# Nanobody designs against an alpha-L-iduronidase-like protein from Clupeocephala

The target is an alpha-L-iduronidase-like protein from Clupeocephala; the sequence shown may be one domain of it.

Target sequence: MDLCQSHLMAQTLKAALPVPSVLLVHVCAQSKEVPDQVNGVRFITITKGQVLIIWKDHCIGTKCIKTYEVEFSKDETAFQRINQRETIFTYYTYSPESLEVSGYYRVRAVDYWGRNGEYSVTEKYSENW

Starting nanobody: QVQLVESGGGVVQAGGSLRLSCAASGSISNSILLAWYRQAPGNVRRLVAAIIGGGTLKNYEDSVRGRFTISRDNAENTVSLQMNSLKPEDTAIYYCNVVSYSWGDNETYESWGQGTQVTVSS

Here is the predicted structure of the unmutated complex.
Amino acid sequence: MDLCQSHLMAQTLKAALPVPSVLLVHVCAQSKEVPDQVNGVRFITITKGQVLIIWKDHCIGTKCIKTYEVEFSKDETAFQRINQRETIFTYYTYSPESLEVSGYYRVRAVDYWGRNGEYSVTEKYSENW
Amino acid sequence: QVQLVESGGGVVQAGGSLRLSCAASGSISNSILLAWYRQAPGNVRRLVAAIIGGGTLKNYEDSVRGRFTISRDNAENTVSLQMNSLKPEDTAIYYCNVVSYSWGDNETYESWGQGTQVTVSS
């Protein structure tokens, strides 16, 4: 079982302590690296104008994520943030009042220190109606 | 992830009622989408009713609003569709759909039933 099930704030892990340093510790602080690039963006059509966006963020490379940022663009010229609330799981339901959901999506992780991972590969969603 | 089995379909006269049931092989309490879709001959599968986000937010196709009611029973791991005032145009194969999120592996799983036929005769 991966430690990713637990997104806990953690004590500073002292890397210079070889024994008891093998004790299981949930570490969510002192990361020197920004969040990993998320991948695997894909879609489940719910209905016209409503889509479920899904991505992957494997815990081995995952930092303490505060939110994922999900962005949409009709034509890839300007992306806009579409999730206004914190999104801590790797899915987002998009249901704009305009019903315009066909276009391009990308996602990145943001950690508790405000550092951004790279955006995912941009993926296109096209409604079939 | 879960296996889904629909029941309750059949033949009914216009104006009648049917209740469809969808039994899941596992918990549906963490679902992000519980839905019924239908597919009439020669048509694409389309949403009939959904419960979104695991809450009471329900979405209905316009033609069934007021006649159909989707409900969930987390204790029995079932999703139901009460269909009243049935019309011949409601004739279709009805499919149960569950989308779950597993926070253990951060994966989203989609499951579909095999479908149950509803036939509304005039």

Every structure and every binding outcome described here was computed by a structure prediction model; none was measured in an assay. Residues are numbered sequentially along each chain as shown, not by an antibody scheme.

## The tip of CDR3 and its CDR1 neighbor

The first candidate carried W103Y, in CDR3. Modeling suggested that, upon this substitution, the binder gained affinity for the target, and it became the best design so far. Trp103 had rested against the target's Gln5 and Phe89. Tyr103 gave up Gln5 but kept Phe89. A smaller aromatic ring may simply have suited Phe89 better than the bulky indole did.

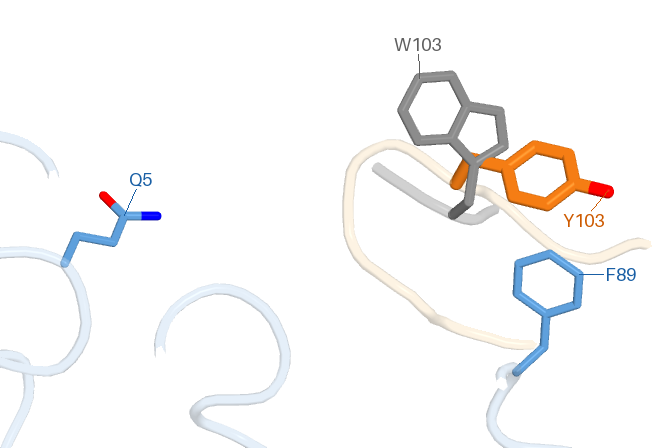
W103Y in close-up, with the old side chain in gray, the new one in orange, and the target's Gln5 and Phe89 in blue. These views use one predicted model apiece and draw its polar contacts as dashes; the text follows the consensus of the predictions, so the two can differ.

Next came I32L in CDR1 together with Y101F in CDR3. The pair was worth a look because it was predicted to impair binding severely, so neither substitution was kept. In the best design so far, Ile32 lay against the target's Leu52 and Tyr91, and Tyr101 against Phe89 and Tyr91. The model could not place the new candidate reliably, so its contacts cannot be read. Y101F removed a polar hydroxyl while I32L only reshaped a greasy side chain, but the result does not say which mattered.

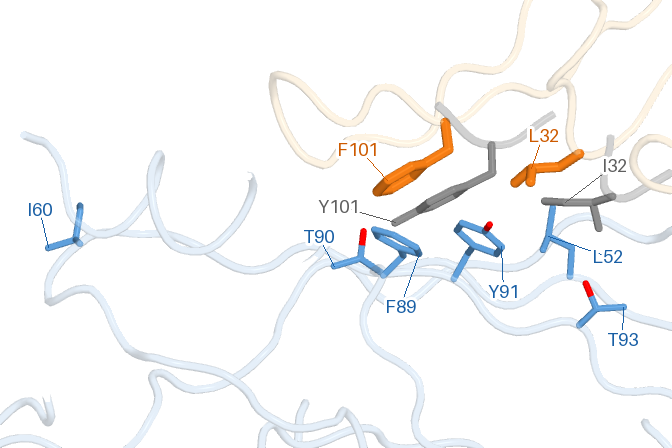
I32L and Y101F in close-up, with the target's Leu52, Ile60, Phe89, Thr90, Tyr91 and Thr93.

The following candidate changed one CDR3 residue, G104W. Computationally, the binder carrying it bound comparably to the best design so far, which stayed in place. Gly104 had made no lasting contact with the target, whereas Trp104 settled against Met9. The contacts do not explain why this extra hydrophobic surface brought no predicted gain.

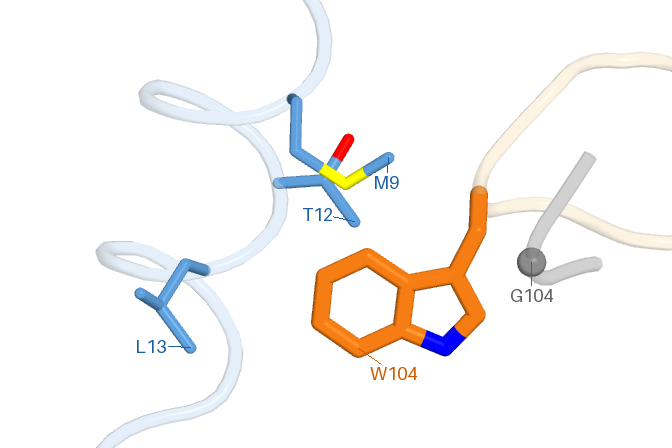
G104W in close-up, with the target's Met9, Thr12 and Leu13.

## Further along CDR3, and back to CDR1

G104R and T108V, both in CDR3, were then tried together. The variant was predicted to bind less strongly, and it was set aside. Arg104, like the glycine before it, found no stable partner. Thr108 had made a backbone hydrogen bond to the target's Arg42 and packed on Ile54; Val108 packed on Arg42, Ile54 and Lys56, without that hydrogen bond. The whole pose moved, and the binder's Tyr37 lost its hydrogen bond to the backbone of Ile46. That loss may have contributed, but the two substitutions cannot be judged separately.

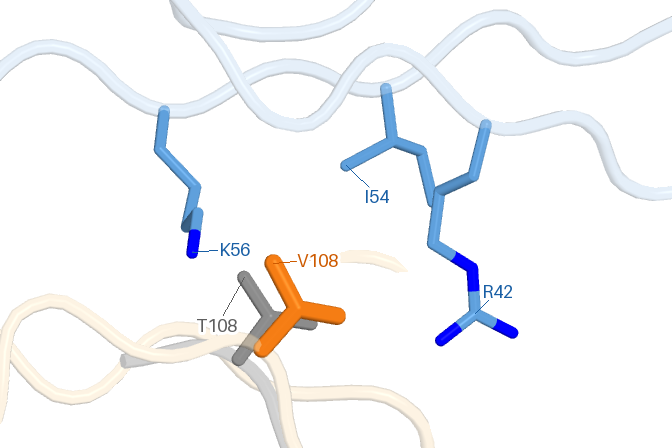
T108V in close-up, with the old binder laid onto the new pose and the target's Arg42, Ile54 and Lys56.

N106K was tested alone, again in CDR3. Given this substitution, the variant was expected to fall far short of the best design so far in binding the target, and it was not carried forward. Asn106 had packed on the target's Ile60 and made a backbone hydrogen bond to Thr90. Lys106 turned up instead beside Cys4, Asp57 and His58, in a shifted pose that also lacked the Tyr37 hydrogen bond to Ile46. Losing the backbone link to Thr90 is a plausible reason for the drop.

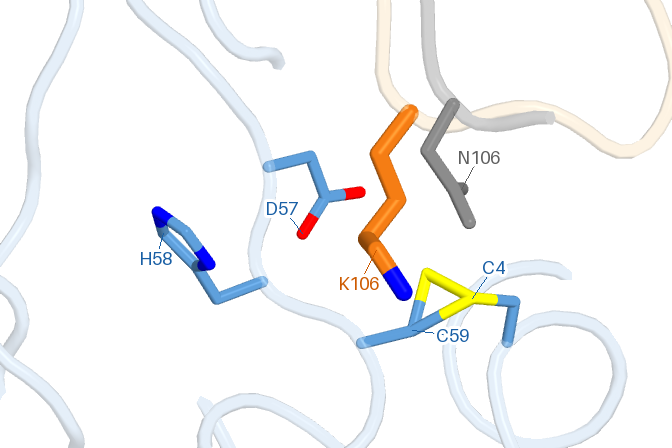
N106K in close-up, with the old binder laid onto the new pose and the target's Cys4, Asp57, His58 and Cys59.

Another candidate combined I32L and L33Y in CDR1 with Y101L in CDR3. It was predicted to bind the target far less avidly than the best design so far, and was dropped. Ile32 had covered Leu52 and Tyr91, Leu33 had packed on Ile46, and Tyr101 had touched Phe89 and Tyr91. No trustworthy placement emerged for the variant. Y101L took away both an aromatic ring and a hydroxyl, which may have hurt, though all three changes remain suspects.

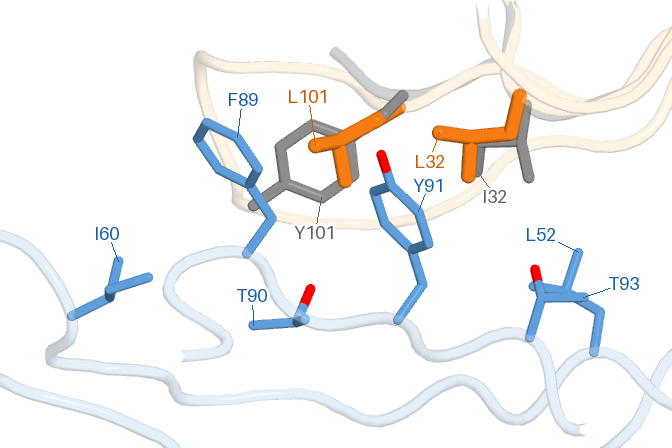
I32L and Y101L in close-up, with the variant laid onto the earlier design's pose and the target's Leu52, Ile60, Phe89, Thr90, Tyr91 and Thr93.

## CDR2 and CDR1 around Tyr91 and Thr93

G55L in CDR2 was paired with S102D in CDR3. Modeling suggested that, upon these substitutions, the binder gained affinity for the target, and the pair was carried forward into the best design so far. Neither original residue had held a steady contact with the target, and neither replacement did. The contacts therefore leave the predicted gain unexplained, and it cannot be assigned to one change.

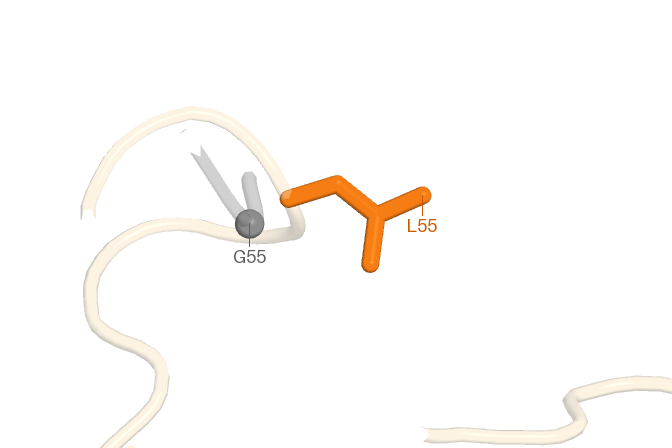
G55L in close-up; no target residue is close enough to be drawn.

G54D, next door in CDR2, was made alone. It was worth a look, although it wasn't predicted to move binding to the target, and the best design so far stood. Gly54 had reached nothing consistently; Asp54 formed a hydrogen bond with the target's Thr93. The polar pairing is sensible, but perhaps its benefit was offset by costs the contacts do not show.

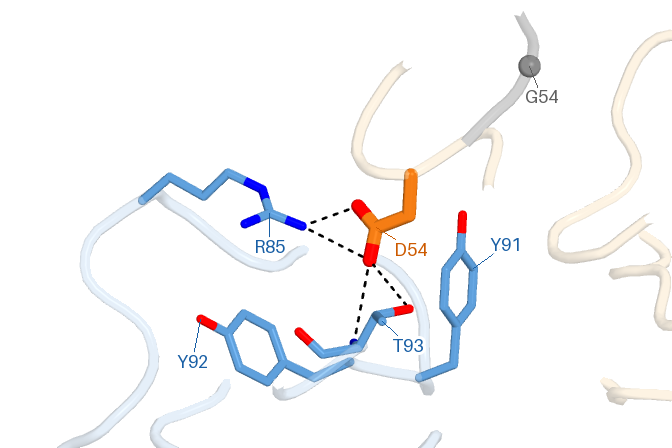
G54D in close-up, with the old binder laid onto the new pose and the target's Arg85, Tyr91, Tyr92 and Thr93.

I32K put a lysine in CDR1. Computationally, the binder carrying it compared far less favorably with the best design so far in predicted binding, and it was rejected. Ile32 had packed on Leu52 and Tyr91. Lys32 kept Tyr91 and gained a hydrogen bond to Thr90, but lost Leu52. The pose shifted, costing Leu33 its contact with Ile46 and Tyr101 both its packing on Phe89 and its hydrogen bond to the backbone of Thr90. A charged side chain was probably a poor fit for this greasy patch.

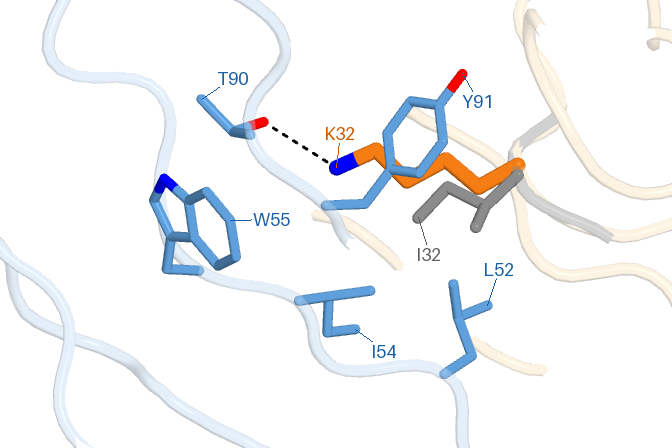
I32K in close-up, with the old binder laid onto the new pose and the target's Leu52, Ile54, Trp55, Thr90 and Tyr91.

The next candidate joined I52S in CDR2 to Y103M in CDR3. The model predicted weaker binding for this variant, so the best design so far was unchanged. Ile52 had only grazed Ile46, Gln50 and Thr93, and Ser52 grazed just the first two. Met103 still packed on Phe89, as Tyr103 had. Elsewhere, hydrogen bonds from Tyr37 to the backbone of Ile46 and from Asn59 to Gln50 disappeared, as did Arg46's packing on Trp129. Those losses fit the weaker prediction, but do not reveal which substitution caused them.

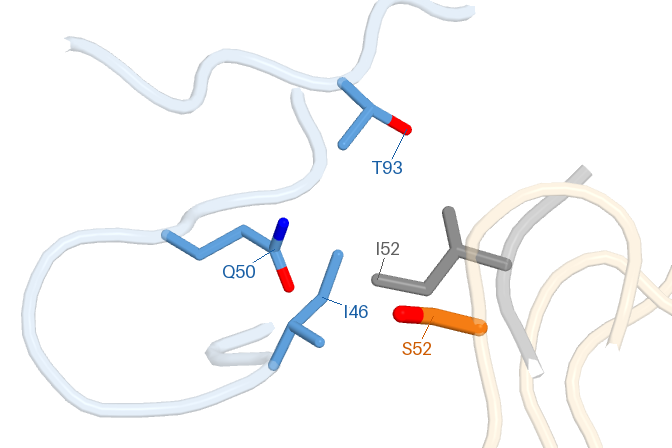
I52S in close-up, with the target's Ile46, Gln50 and Thr93.

## CDR3 facing Lys56 and Thr90

L33E in CDR1 was combined with Y101S and E107T in CDR3. Given these substitutions, the variant was expected to fall far short of the best design so far in binding the target, and none was retained. Leu33 had packed on Ile46; Tyr101 had covered Phe89, Thr90 and Tyr91 and hydrogen-bonded to the backbone of Thr90; Glu107 had formed a salt bridge with Lys56. The new pose was too uncertain to interpret. E107T removed a charge opposite to that of Lys56, one likely cost among three possible ones.

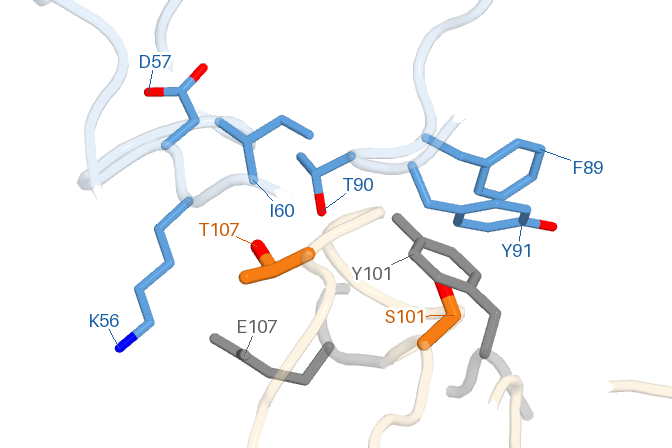
Y101S and E107T in close-up, with the target's Lys56, Asp57, Ile60, Phe89, Thr90 and Tyr91.

Position 106 was then revisited with N106R alone. The binder was predicted to bind the target about as avidly as the best design so far, which gave no cause to replace it. Arg106 left Ile60 but kept the backbone hydrogen bond to Thr90. It also packed on Leu8 and hydrogen-bonded to Tyr68 and the backbone of Ile88. Keeping the Thr90 link may explain why arginine was tolerated where lysine was not.

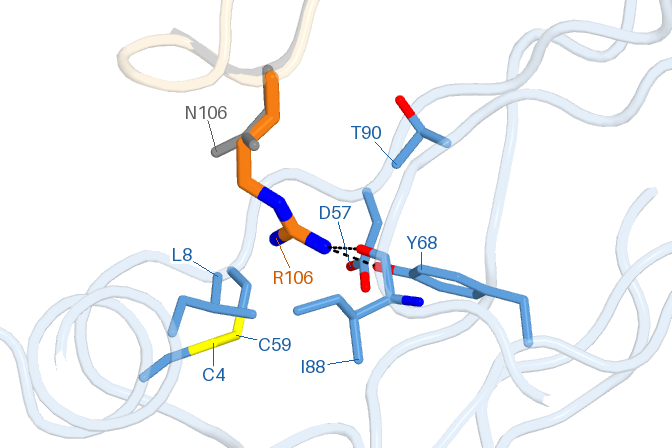
N106R in close-up, with the target's Cys4, Leu8, Asp57, Cys59, Tyr68, Ile88 and Thr90.

Y101T and N106H, both in CDR3, followed as a pair. Modeling suggested that, upon these substitutions, the binder lost much of its affinity for the target, and the pair was discarded. Thr101 held none of Tyr101's contacts with Phe89, Thr90 and Tyr91. His106 came only loosely near Lys56, without the former backbone hydrogen bond to Thr90. The pose shifted, and Leu33 and Tyr103 lost Ile46 and Phe89 respectively. Threonine's lack of an aromatic ring could account for part of this, but the histidine changed too.

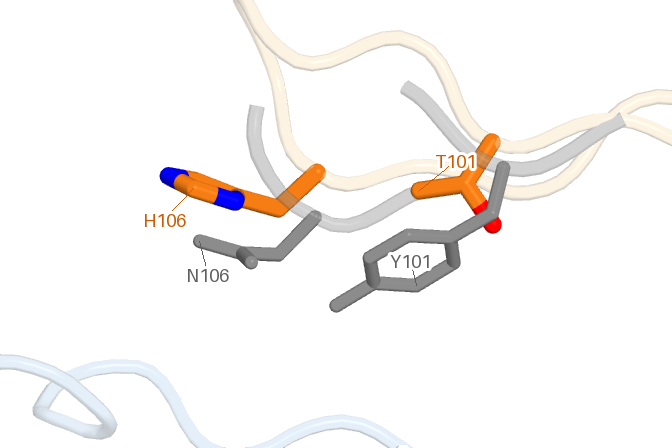
Y101T and N106H in close-up, with the old binder laid onto the new pose; no target residue is close enough to be drawn.

## CDR2 and CDR3 together

One candidate brought back G54D and T108V and added S100L in CDR3. The combination was worth a look because it was predicted to improve binding to the target, and all three substitutions entered the best design so far. Asp54 packed on Tyr91 and hydrogen-bonded to Thr93, while Leu55 now reached Thr93 as well. Val108 preserved Thr108's backbone hydrogen bond to Arg42 and its packing on Ile54; Leu100 had no steady contact. G54D alone had been neutral, so the gain probably depended on another change or on the combination.

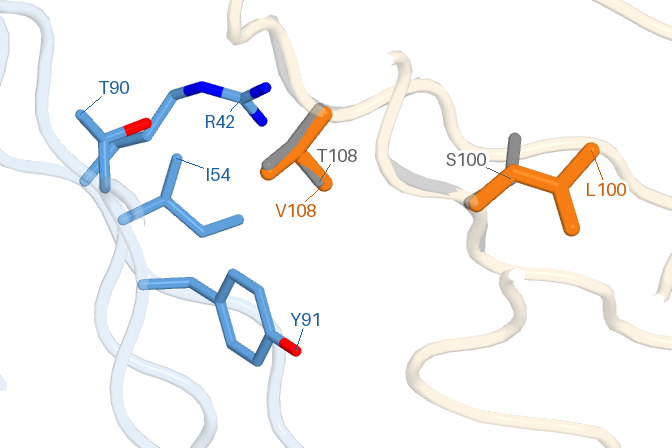
S100L and T108V in close-up, with the target's Arg42, Ile54, Thr90 and Tyr91.

The next candidate carried I32S in CDR1, D54E in CDR2 and E107D in CDR3. Computationally, it compared far less favorably with the best design so far in predicted binding, and that design was left as it was. Ser32 still touched Leu52 and Tyr91, though with a smaller, more polar side chain. Glu54 lost the hydrogen bond to Thr93 and only brushed Tyr91. Asp107 actually formed salt bridges with Arg42 and Lys56, while Tyr101 lost its hydrogen bond to the backbone of Thr90. The losses at Thr93 and Thr90 may have outweighed the added charge pairing, but the three changes were not separated.

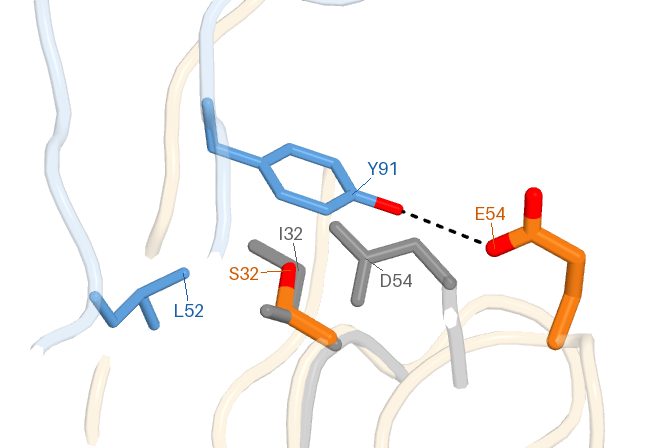
I32S and D54E in close-up, with the old binder laid onto the new pose and the target's Leu52 and Tyr91.

## The best design overall

The best design overall was the one carrying W103Y, G55L, S102D, G54D, S100L and T108V. It was predicted to bind far better than the starting nanobody.

Best design: QVQLVESGGGVVQAGGSLRLSCAASGSISNSILLAWYRQAPGNVRRLVAAIIGDLTLKNYEDSVRGRFTISRDNAENTVSLQMNSLKPEDTAIYYCNVVLYDYGDNEVYESWGQGTQVTVSS

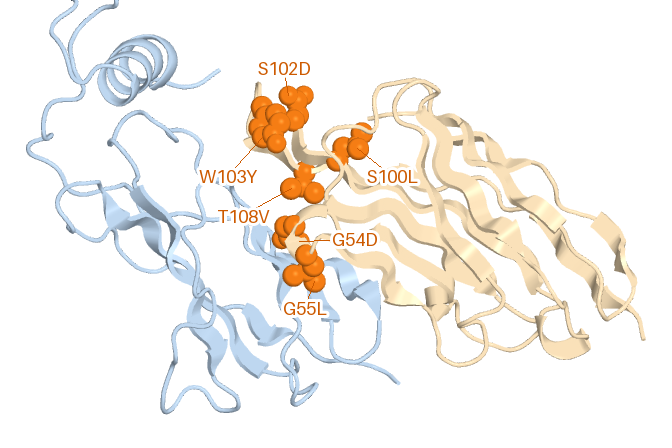
The whole complex, with the target in pale blue, the binder in pale orange, and the side chains that differ from the start as orange spheres.

## What this target wants from a binder

The predictions favor a greasy, aromatic center. Ile32 belongs against Leu52 and Tyr91: lysine alone was predicted to be very harmful, and leucine and serine appeared only in failing combinations. Leu33 against Ile46 also looks worth keeping, though its replacements were never isolated. Tyr101 offers both a ring for Phe89 and Tyr91 and a hydrogen bond to the backbone of Thr90. Phenylalanine, leucine, serine and threonine all accompanied large predicted losses, always alongside other changes. At 103, tyrosine was favored over tryptophan; methionine came only in a weaker pair.

Around that center, polar contacts need the right partner. Position 106 should keep its backbone hydrogen bond to Thr90, which asparagine and arginine did and lysine did not. Asp54 suits Thr93, but was neutral alone. An acid at 107 makes sense facing Lys56, yet aspartate's salt bridges did not rescue its combination. Valine at 108 is acceptable in the best design, despite an earlier weaker pairing with G104R.

Leu55, Asp102 and Leu100 came with gains that remain unassigned. Tyr37, never substituted, deserves protection: its hydrogen bond to the backbone of Ile46 vanished in three weaker candidates. Above all, the predictions advise against charge at position 32, against giving up Tyr101, and against assuming that a new contact, such as Trp104 on Met9, will strengthen binding.